The nanobody covered a largely acidic patch of β-strands and adjoining loops on 1,4-dihydroxy-2-naphthoyl-CoA hydrolase from Chlamydiia. All structures and binding outcomes here came from computer prediction, and none was tested experimentally.

Target sequence: MFLLGIEAMSFIYERIIRVQDTDATGVLYFANQLQISLEAFEEFMRMSGFSLTQMVEQRNFLLPIVHSEADYFLPITIGERVEVALNFTRIGTTSFTYSTELKREGELIGTASIVHVVYCPKRKQSQPIPEKLKSIIYKGEEK

Starting nanobody: DVQLVESGGGLVQPGGSLRLSCAASESIPSSQNMAWYRQGPGEQRELVAVIISRNRGAYADSVKGRFTISRDNAKNMVYLLMSNLRPEDTAVYYCNRVNHDPWGQGTQVTVSS

Structure prediction before any mutation:
Amino acid sequence: MFLLGIEAMSFIYERIIRVQDTDATGVLYFANQLQISLEAFEEFMRMSGFSLTQMVEQRNFLLPIVHSEADYFLPITIGERVEVALNFTRIGTTSFTYSTELKREGELIGTASIVHVVYCPKRKQSQPIPEKLKSIIYKGEEK
Amino acid sequence: DVQLVESGGGLVQPGGSLRLSCAASESIPSSQNMAWYRQGPGEQRELVAVIISRNRGAYADSVKGRFTISRDNAKNMVYLLMSNLRPEDTAVYYCNRVNHDPWGQGTQVTVSS
């Protein structure tokens, strides 16, 4: 019964594992779990109306990654579909963190956590999260 | 080698609650991910919950929202709080470090009206 266990919906990014994502044995290469998690973030931003292309072109601020973590529970192989649930787990003054849970048909295969800093290239230092970006991030905030 | 002993299982009605306990024979580093697995009748063992860095729990879809994993490093304990139990939760539950052998005896949970 779907009403049992109802909670706030996470953003879900679906991804099929391809040969290019794997090591020689056909298993997802460890570093690419972080890459797939970044794909989920970028898709969330795109669907929320935030243009990463314009951000780069305008150079008003950039979003460098300053920390990442990943944990690996089960292997996933070529041709399998992964669902990546993304939530923003910490929102600071100049930085934010999102975390992902990666699942195959409801089985938890791994997690990741990525920290971005908002960087002003003109001042060569961090800056507060711009209000437009902050409002988007709060839509994805873990409840 | 660390020994892990599961307890707290039993017979419970659908919708009921249980708290499983996992006692470790010695301290387990906080950086070591701990997990609960279960194996139902005629089924393969499956991962149901993991507690990872910063005491964050992650869950299989079948139990998310109903189960809560936690750990108490001072007591060398890992817990699984199970609520709103369903007949399909019937299984032997095992505690272990993620991807480690060997397994303990487990603790039986039976959900039946």

Residues are numbered sequentially along each chain, without an antibody numbering scheme. At the start, the binder's Leu47, Val50, Ile52 and Val98 gathered around the target's Phe73. Its CDR2 reached the target's Glu69 and Glu142, while framework residues Asp61 and Lys64 paired with the target's Lys103 and Glu101. Each variant was compared with the parent, the best design up to that point.

## Variant 1: Asn33Ile and Ser53Arg

Together, Asn33Ile in CDR1 and Ser53Arg in CDR2 were predicted to improve binding, giving a new parent. Position 33 traded a hydrogen bond to the target's Asp71 for packing against Asp71 and Phe73. Where serine had hydrogen-bonded to the target's Glu69, arginine formed salt bridges with Glu69 and Asp71. Either change could have helped.

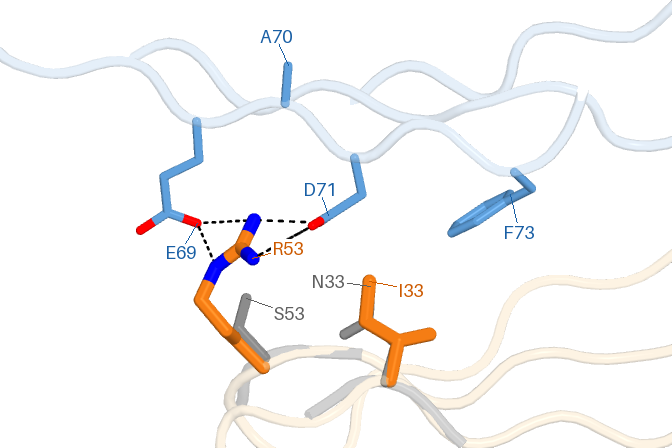
Ser53Arg and Asn33Ile near the target's Glu69, Asp71 and Phe73, with old side chains gray, new ones orange and target residues blue. These views use one predicted model apiece and draw its polar contacts as dashes; a bond that most other predictions lack is treated as absent in the text.

## Variant 2: Arg53Lys

Arg53Lys left predicted binding about the same, and arginine stayed. Lysine kept the salt bridge to the target's Glu69 but lost the packing there and the bridge to Asp71, suggesting that a positive charge near Glu69 was enough.

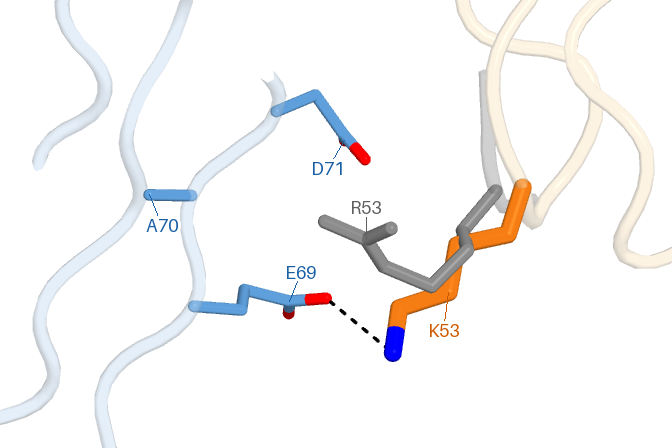
Arg53Lys near the target's Glu69 and Asp71.

## Variant 3: Gly57Leu and Val98Ile

Combining Gly57Leu in CDR2 with Val98Ile in CDR3 was predicted to impair binding. Leucine, like glycine, only grazed the target's Glu101, and isoleucine still rested on Phe73. The binder's Arg53 stopped packing against Glu69, but the contacts offered little other explanation.

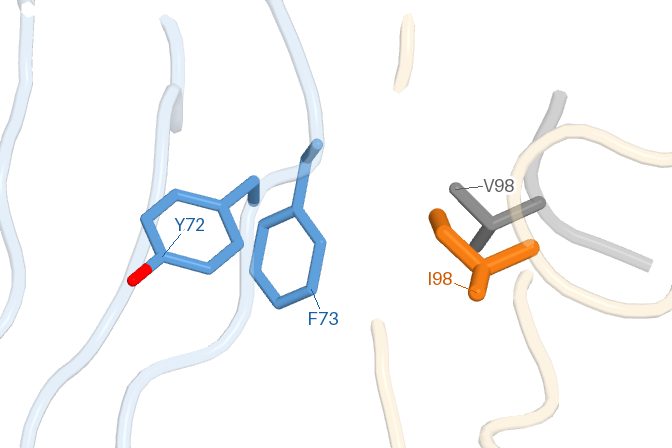
Val98Ile beside the target's Tyr72 and Phe73.

## Variant 4: Ile52Lys and Ala58Ser

The CDR2 pair Ile52Lys and Ala58Ser was predicted to improve binding and was carried forward. Position 52 left the target's Phe73 for salt bridges with Glu69 and Asp71, although the binder's Arg53 lost its bridge to Asp71, and Arg54 its bridge to Glu69. Serine kept alanine's packing on the target's Glu101 and Leu108 and added a hydrogen bond to Glu101. Both mutations plausibly suited the acidic surface.

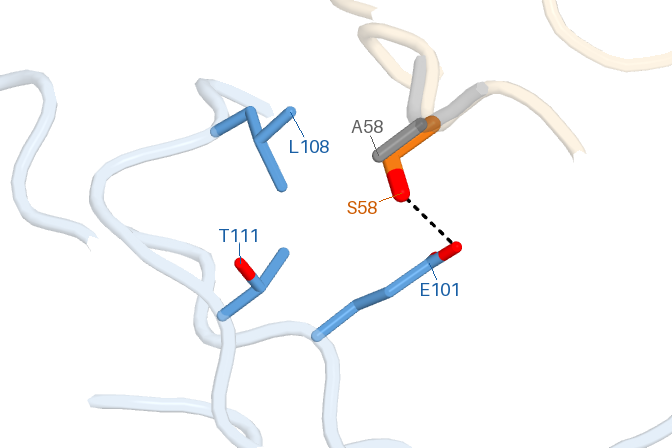
Ala58Ser with the target's Glu101, Leu108 and Thr111.

## Variant 5: Val50Gly

Val50Gly in CDR2 was predicted to impair binding severely. Valine had lain against the target's Phe73, and without it no reliable binding arrangement emerged. Removing the side chain probably opened a gap beside the aromatic ring or loosened the nanobody's own strand.

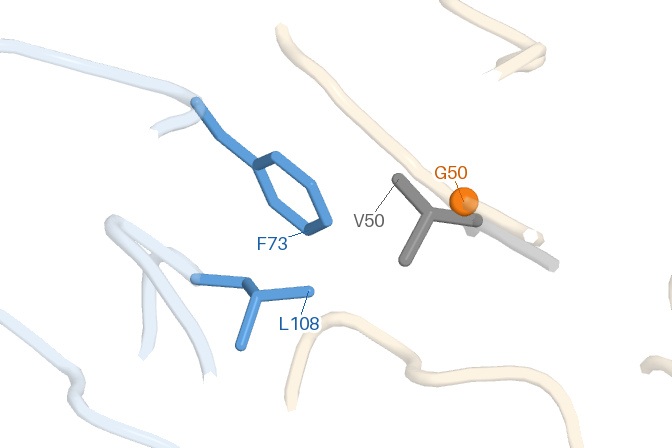
Val50Gly near the target's Phe73 and Leu108.

## Variant 6: Ile33Gln and Tyr59His

Predicted binding fell sharply with Ile33Gln and the CDR2 mutation Tyr59His. Glutamine still packed on the target's Asp71 and Phe73 and added a hydrogen bond to Asp71, while histidine preserved the backbone hydrogen bond to Lys103. The binder's Asn99 lost its hydrogen bond to the Phe73 backbone, but that hardly explained so large a drop.

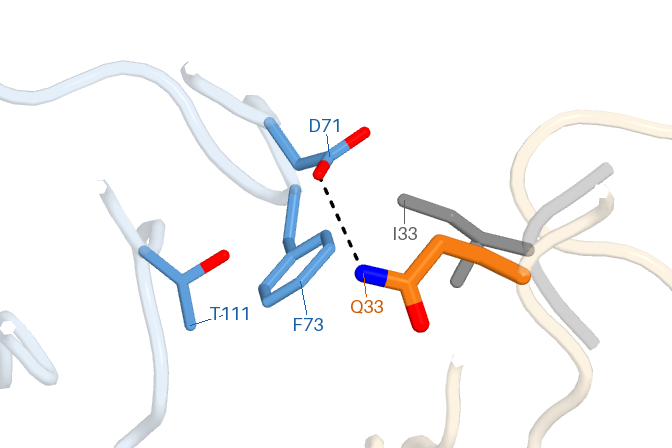
Ile33Gln with the target's Asp71, Phe73 and Thr111.

## Variant 7: Arg56His and Val98Pro

Arg56His in CDR2, paired with Val98Pro, was predicted to impair binding. Arginine had formed a salt bridge with the target's Glu142, whereas the shorter, mostly neutral histidine found no lasting contact. Proline still touched Phe73, though the neighbouring binder residue Asn99 lost its hydrogen bond. Either mutation could have been responsible.

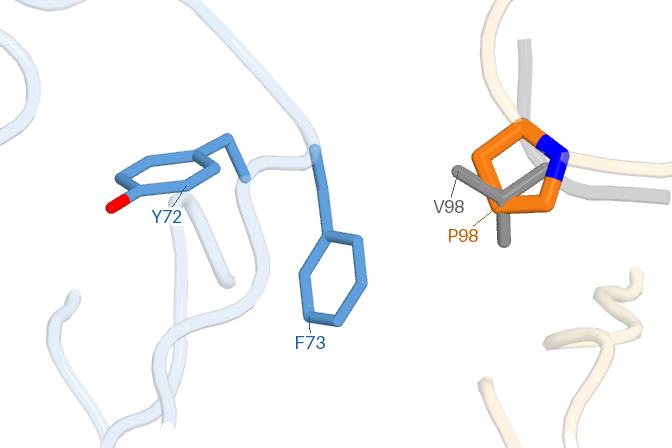
Val98Pro beside the target's Tyr72 and Phe73.

## Variant 8: Arg56Leu and Tyr59Arg

A large loss of binding was predicted for Arg56Leu with Tyr59Arg. The original residues had contacted the target's Glu142 and Lys103, respectively, but this variant could not be placed reliably on the target. Leucine could not make a salt bridge, though its share of the loss remained unknown.

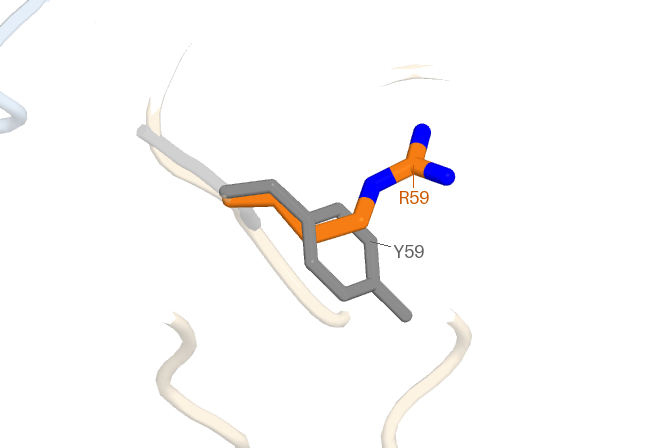
Tyr59Arg, with no target residue near enough to draw.

## Variant 9: Lys52Arg

Lys52Arg was predicted to impair binding despite conserving the charge. Arginine retained the salt bridges to the target's Glu69 and Asp71 but lost lysine's packing against Asp71. Its broad guanidinium group may have fitted less well than lysine's slender tip.

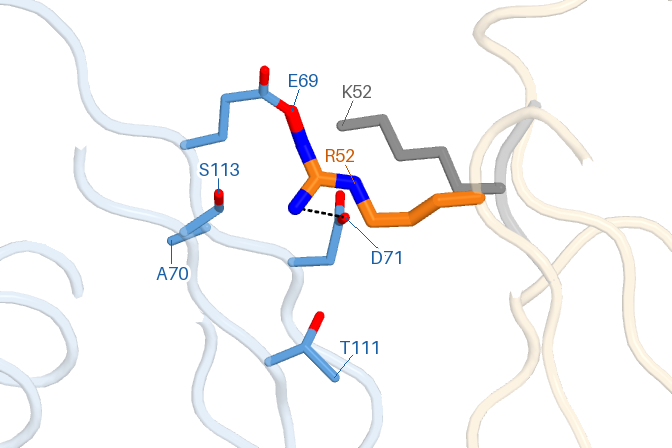
Lys52Arg near the target's Glu69, Asp71, Thr111 and Ser113.

## Variant 10: Arg56Trp

The model predicted weaker binding for Arg56Trp. Tryptophan only brushed the target's Glu142, where arginine had packed and formed a salt bridge, so bulk apparently could not replace charge. The binder's Lys52 also lost its bridge to Glu69, and Asn99 its hydrogen bond to Phe73.

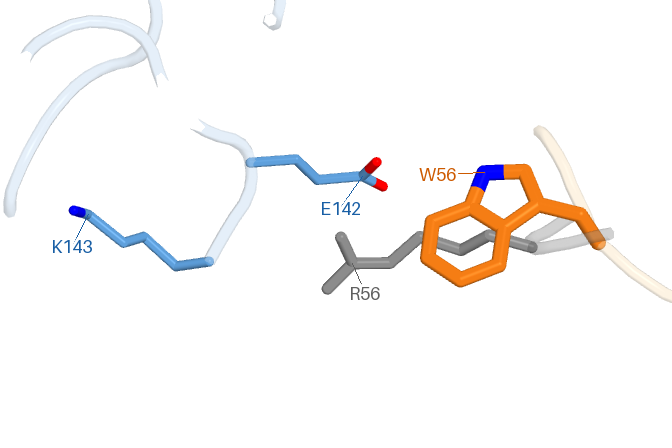
Arg56Trp beside the target's Glu142 and Lys143.

## Variant 11: Arg56Lys and Val98Ile

With Arg56Lys and Val98Ile, predicted binding was essentially unchanged, and the parent was kept. Isoleucine again packed on the target's Phe73. Lysine merely skimmed Glu142 and Lys143, hinting that a nearby positive charge could serve without a steady salt bridge. The tolerance of Val98Ile here also cast suspicion on Gly57Leu in variant 3.

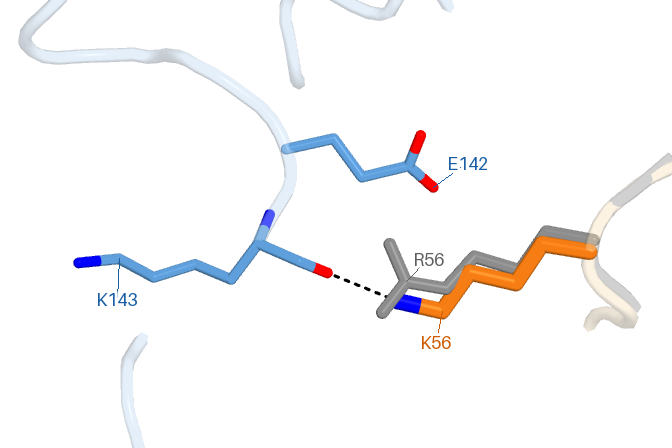
Arg56Lys beside the target's Glu142 and Lys143.

## Variant 12: Ile33Val

Ile33Val was predicted to improve binding and became the parent. Valine packed on the target's Asp71 and Phe73 just as isoleucine had, so the contacts did not explain the gain. The smaller side chain may simply have fitted more comfortably.

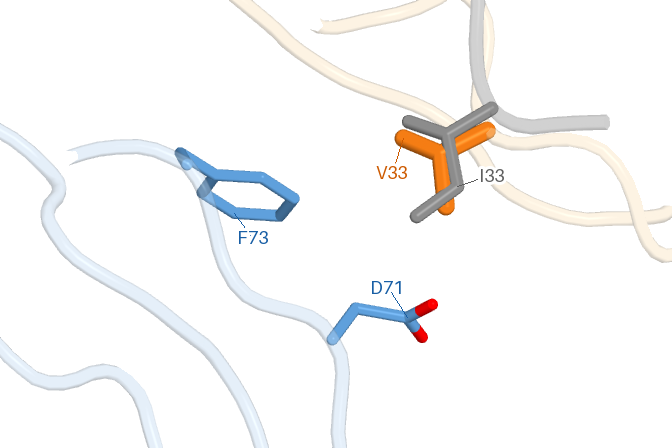
Ile33Val against the target's Asp71 and Phe73.

## Variant 13: Arg53Pro

For Arg53Pro, the prediction was a steep decline in binding. Proline gave up the salt bridge to the target's Glu69 and made no stable contact. The binder's Lys52 also lost its bridge to Glu69, and both it and Val33 stopped packing on Asp71. Beyond removing a charge, proline may have distorted CDR2.

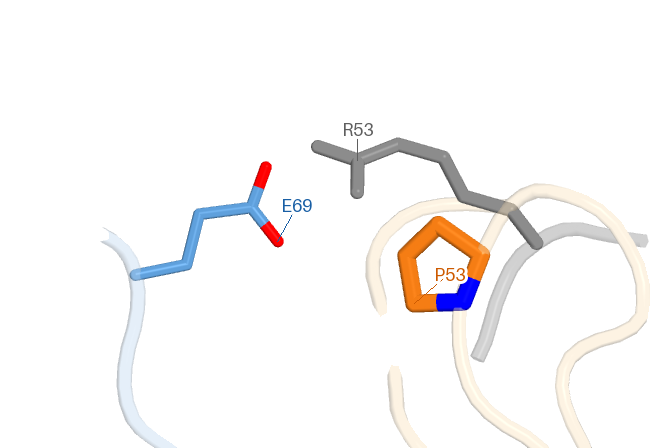
Arg53Pro near the target's Glu69.

## Variant 14: Arg56Asn and Tyr59Ile

Arg56Asn and Tyr59Ile together were predicted to impair binding. The parent's arginine had engaged the target's Glu142 and the backbone of Lys143, but asparagine held neither. Isoleucine kept the backbone hydrogen bond to Lys103. The lost charge was a plausible cause, though this variant did not isolate it.

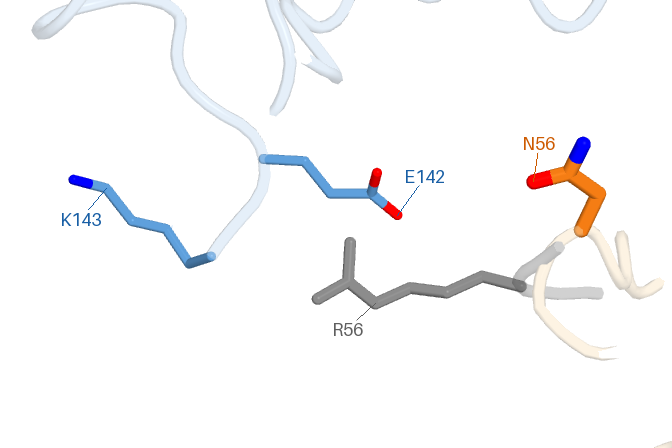
Arg56Asn beside the target's Glu142 and Lys143.

## Variant 15: Lys52Asn and Ser58Gly

Binding was predicted to weaken with Lys52Asn and Ser58Gly. Asparagine lost the salt bridges to the target's Glu69 and Asp71, while glycine lost the hydrogen bond to Glu101 and most contact with Glu101 and Leu108. The binder's Arg54 replaced Arg53 in pairing with Glu69, apparently without making up the loss.

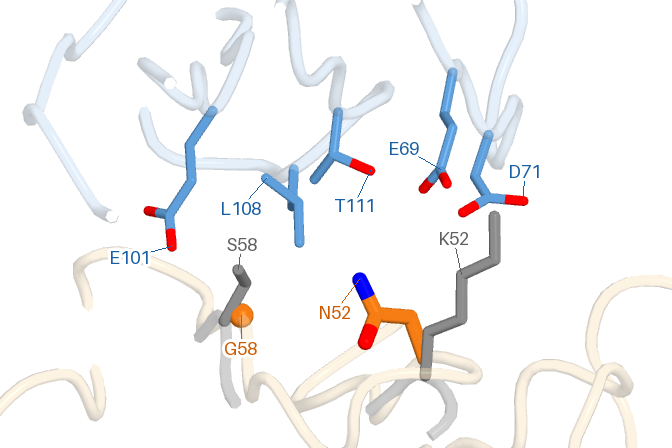
Ser58Gly and Lys52Asn with the target's Glu69, Asp71, Glu101, Leu108 and Thr111.

## Variant 16: Ser58Asp

Ser58Asp was predicted to impair binding greatly. It replaced serine's hydrogen bond to the target's Glu101 with a negative charge close to that carboxylate. Repulsion probably shifted the interface, since aspartate now packed on Thr111 and the binder's Lys52 lost its salt bridges to Glu69 and Asp71.

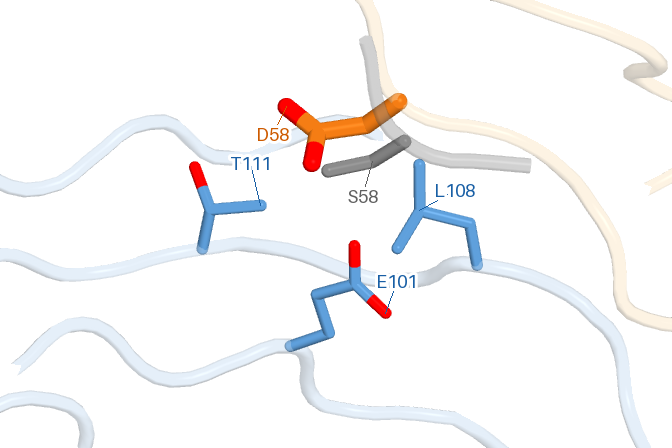
Ser58Asp near the target's Glu101, Leu108 and Thr111.

## Variant 17: Arg56Asp

Reversing the charge with Arg56Asp was predicted to impair binding. Arginine's contacts with the target's Glu142 and Lys143 disappeared, and aspartate formed no steady replacement, consistent with a preference for positive charge here.

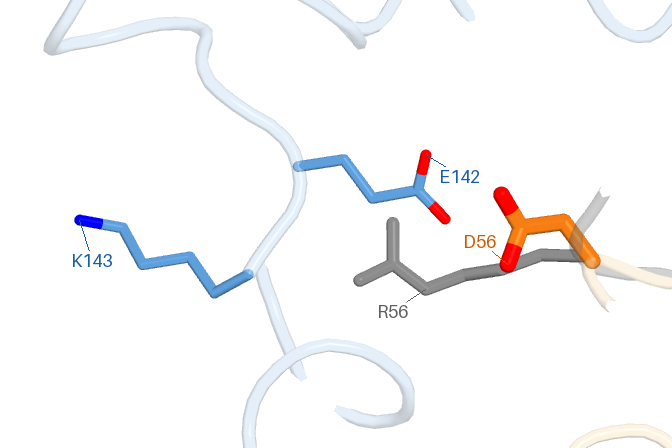
Arg56Asp beside the target's Glu142 and Lys143.

## The best design and the target's preferences

Variant 12 was the best overall, carrying Asn33Val, Ile52Lys, Ser53Arg and Ala58Ser. It had a confidently modelled interface and was predicted to bind far better than the starting nanobody.

Final sequence: DVQLVESGGGLVQPGGSLRLSCAASESIPSSQVMAWYRQGPGEQRELVAVIKRRNRGSYADSVKGRFTISRDNAKNMVYLLMSNLRPEDTAVYYCNRVNHDPWGQGTQVTVSS

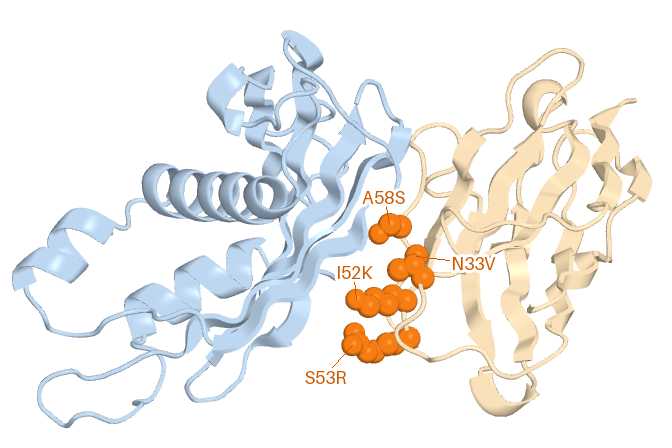
The final complex, with the target pale blue, the binder pale orange and side chains that differ from the start as orange spheres.

The predictions favored compact hydrophobic side chains around the target's Phe73, notably valine at binder positions 33 and 50, alongside Leu47 and Val98. They favored positive charge facing the target's acids: lysine rather than arginine at 52 for Glu69 and Asp71, arginine or lysine at 53 for Glu69, and arginine, or perhaps lysine, at 56 for Glu142. A small, uncharged hydrogen-bond donor, serine, appeared to suit position 58 beside the target's Glu101.

Tyr59 seemed worth keeping, although it was only ever changed alongside other residues. The framework contacts of Asp61 and Lys64 persisted but went untested. The clearest things to avoid, according to the predictions, were glycine at 50, proline at 53, an acid at 58 and loss of the positive charge at 56.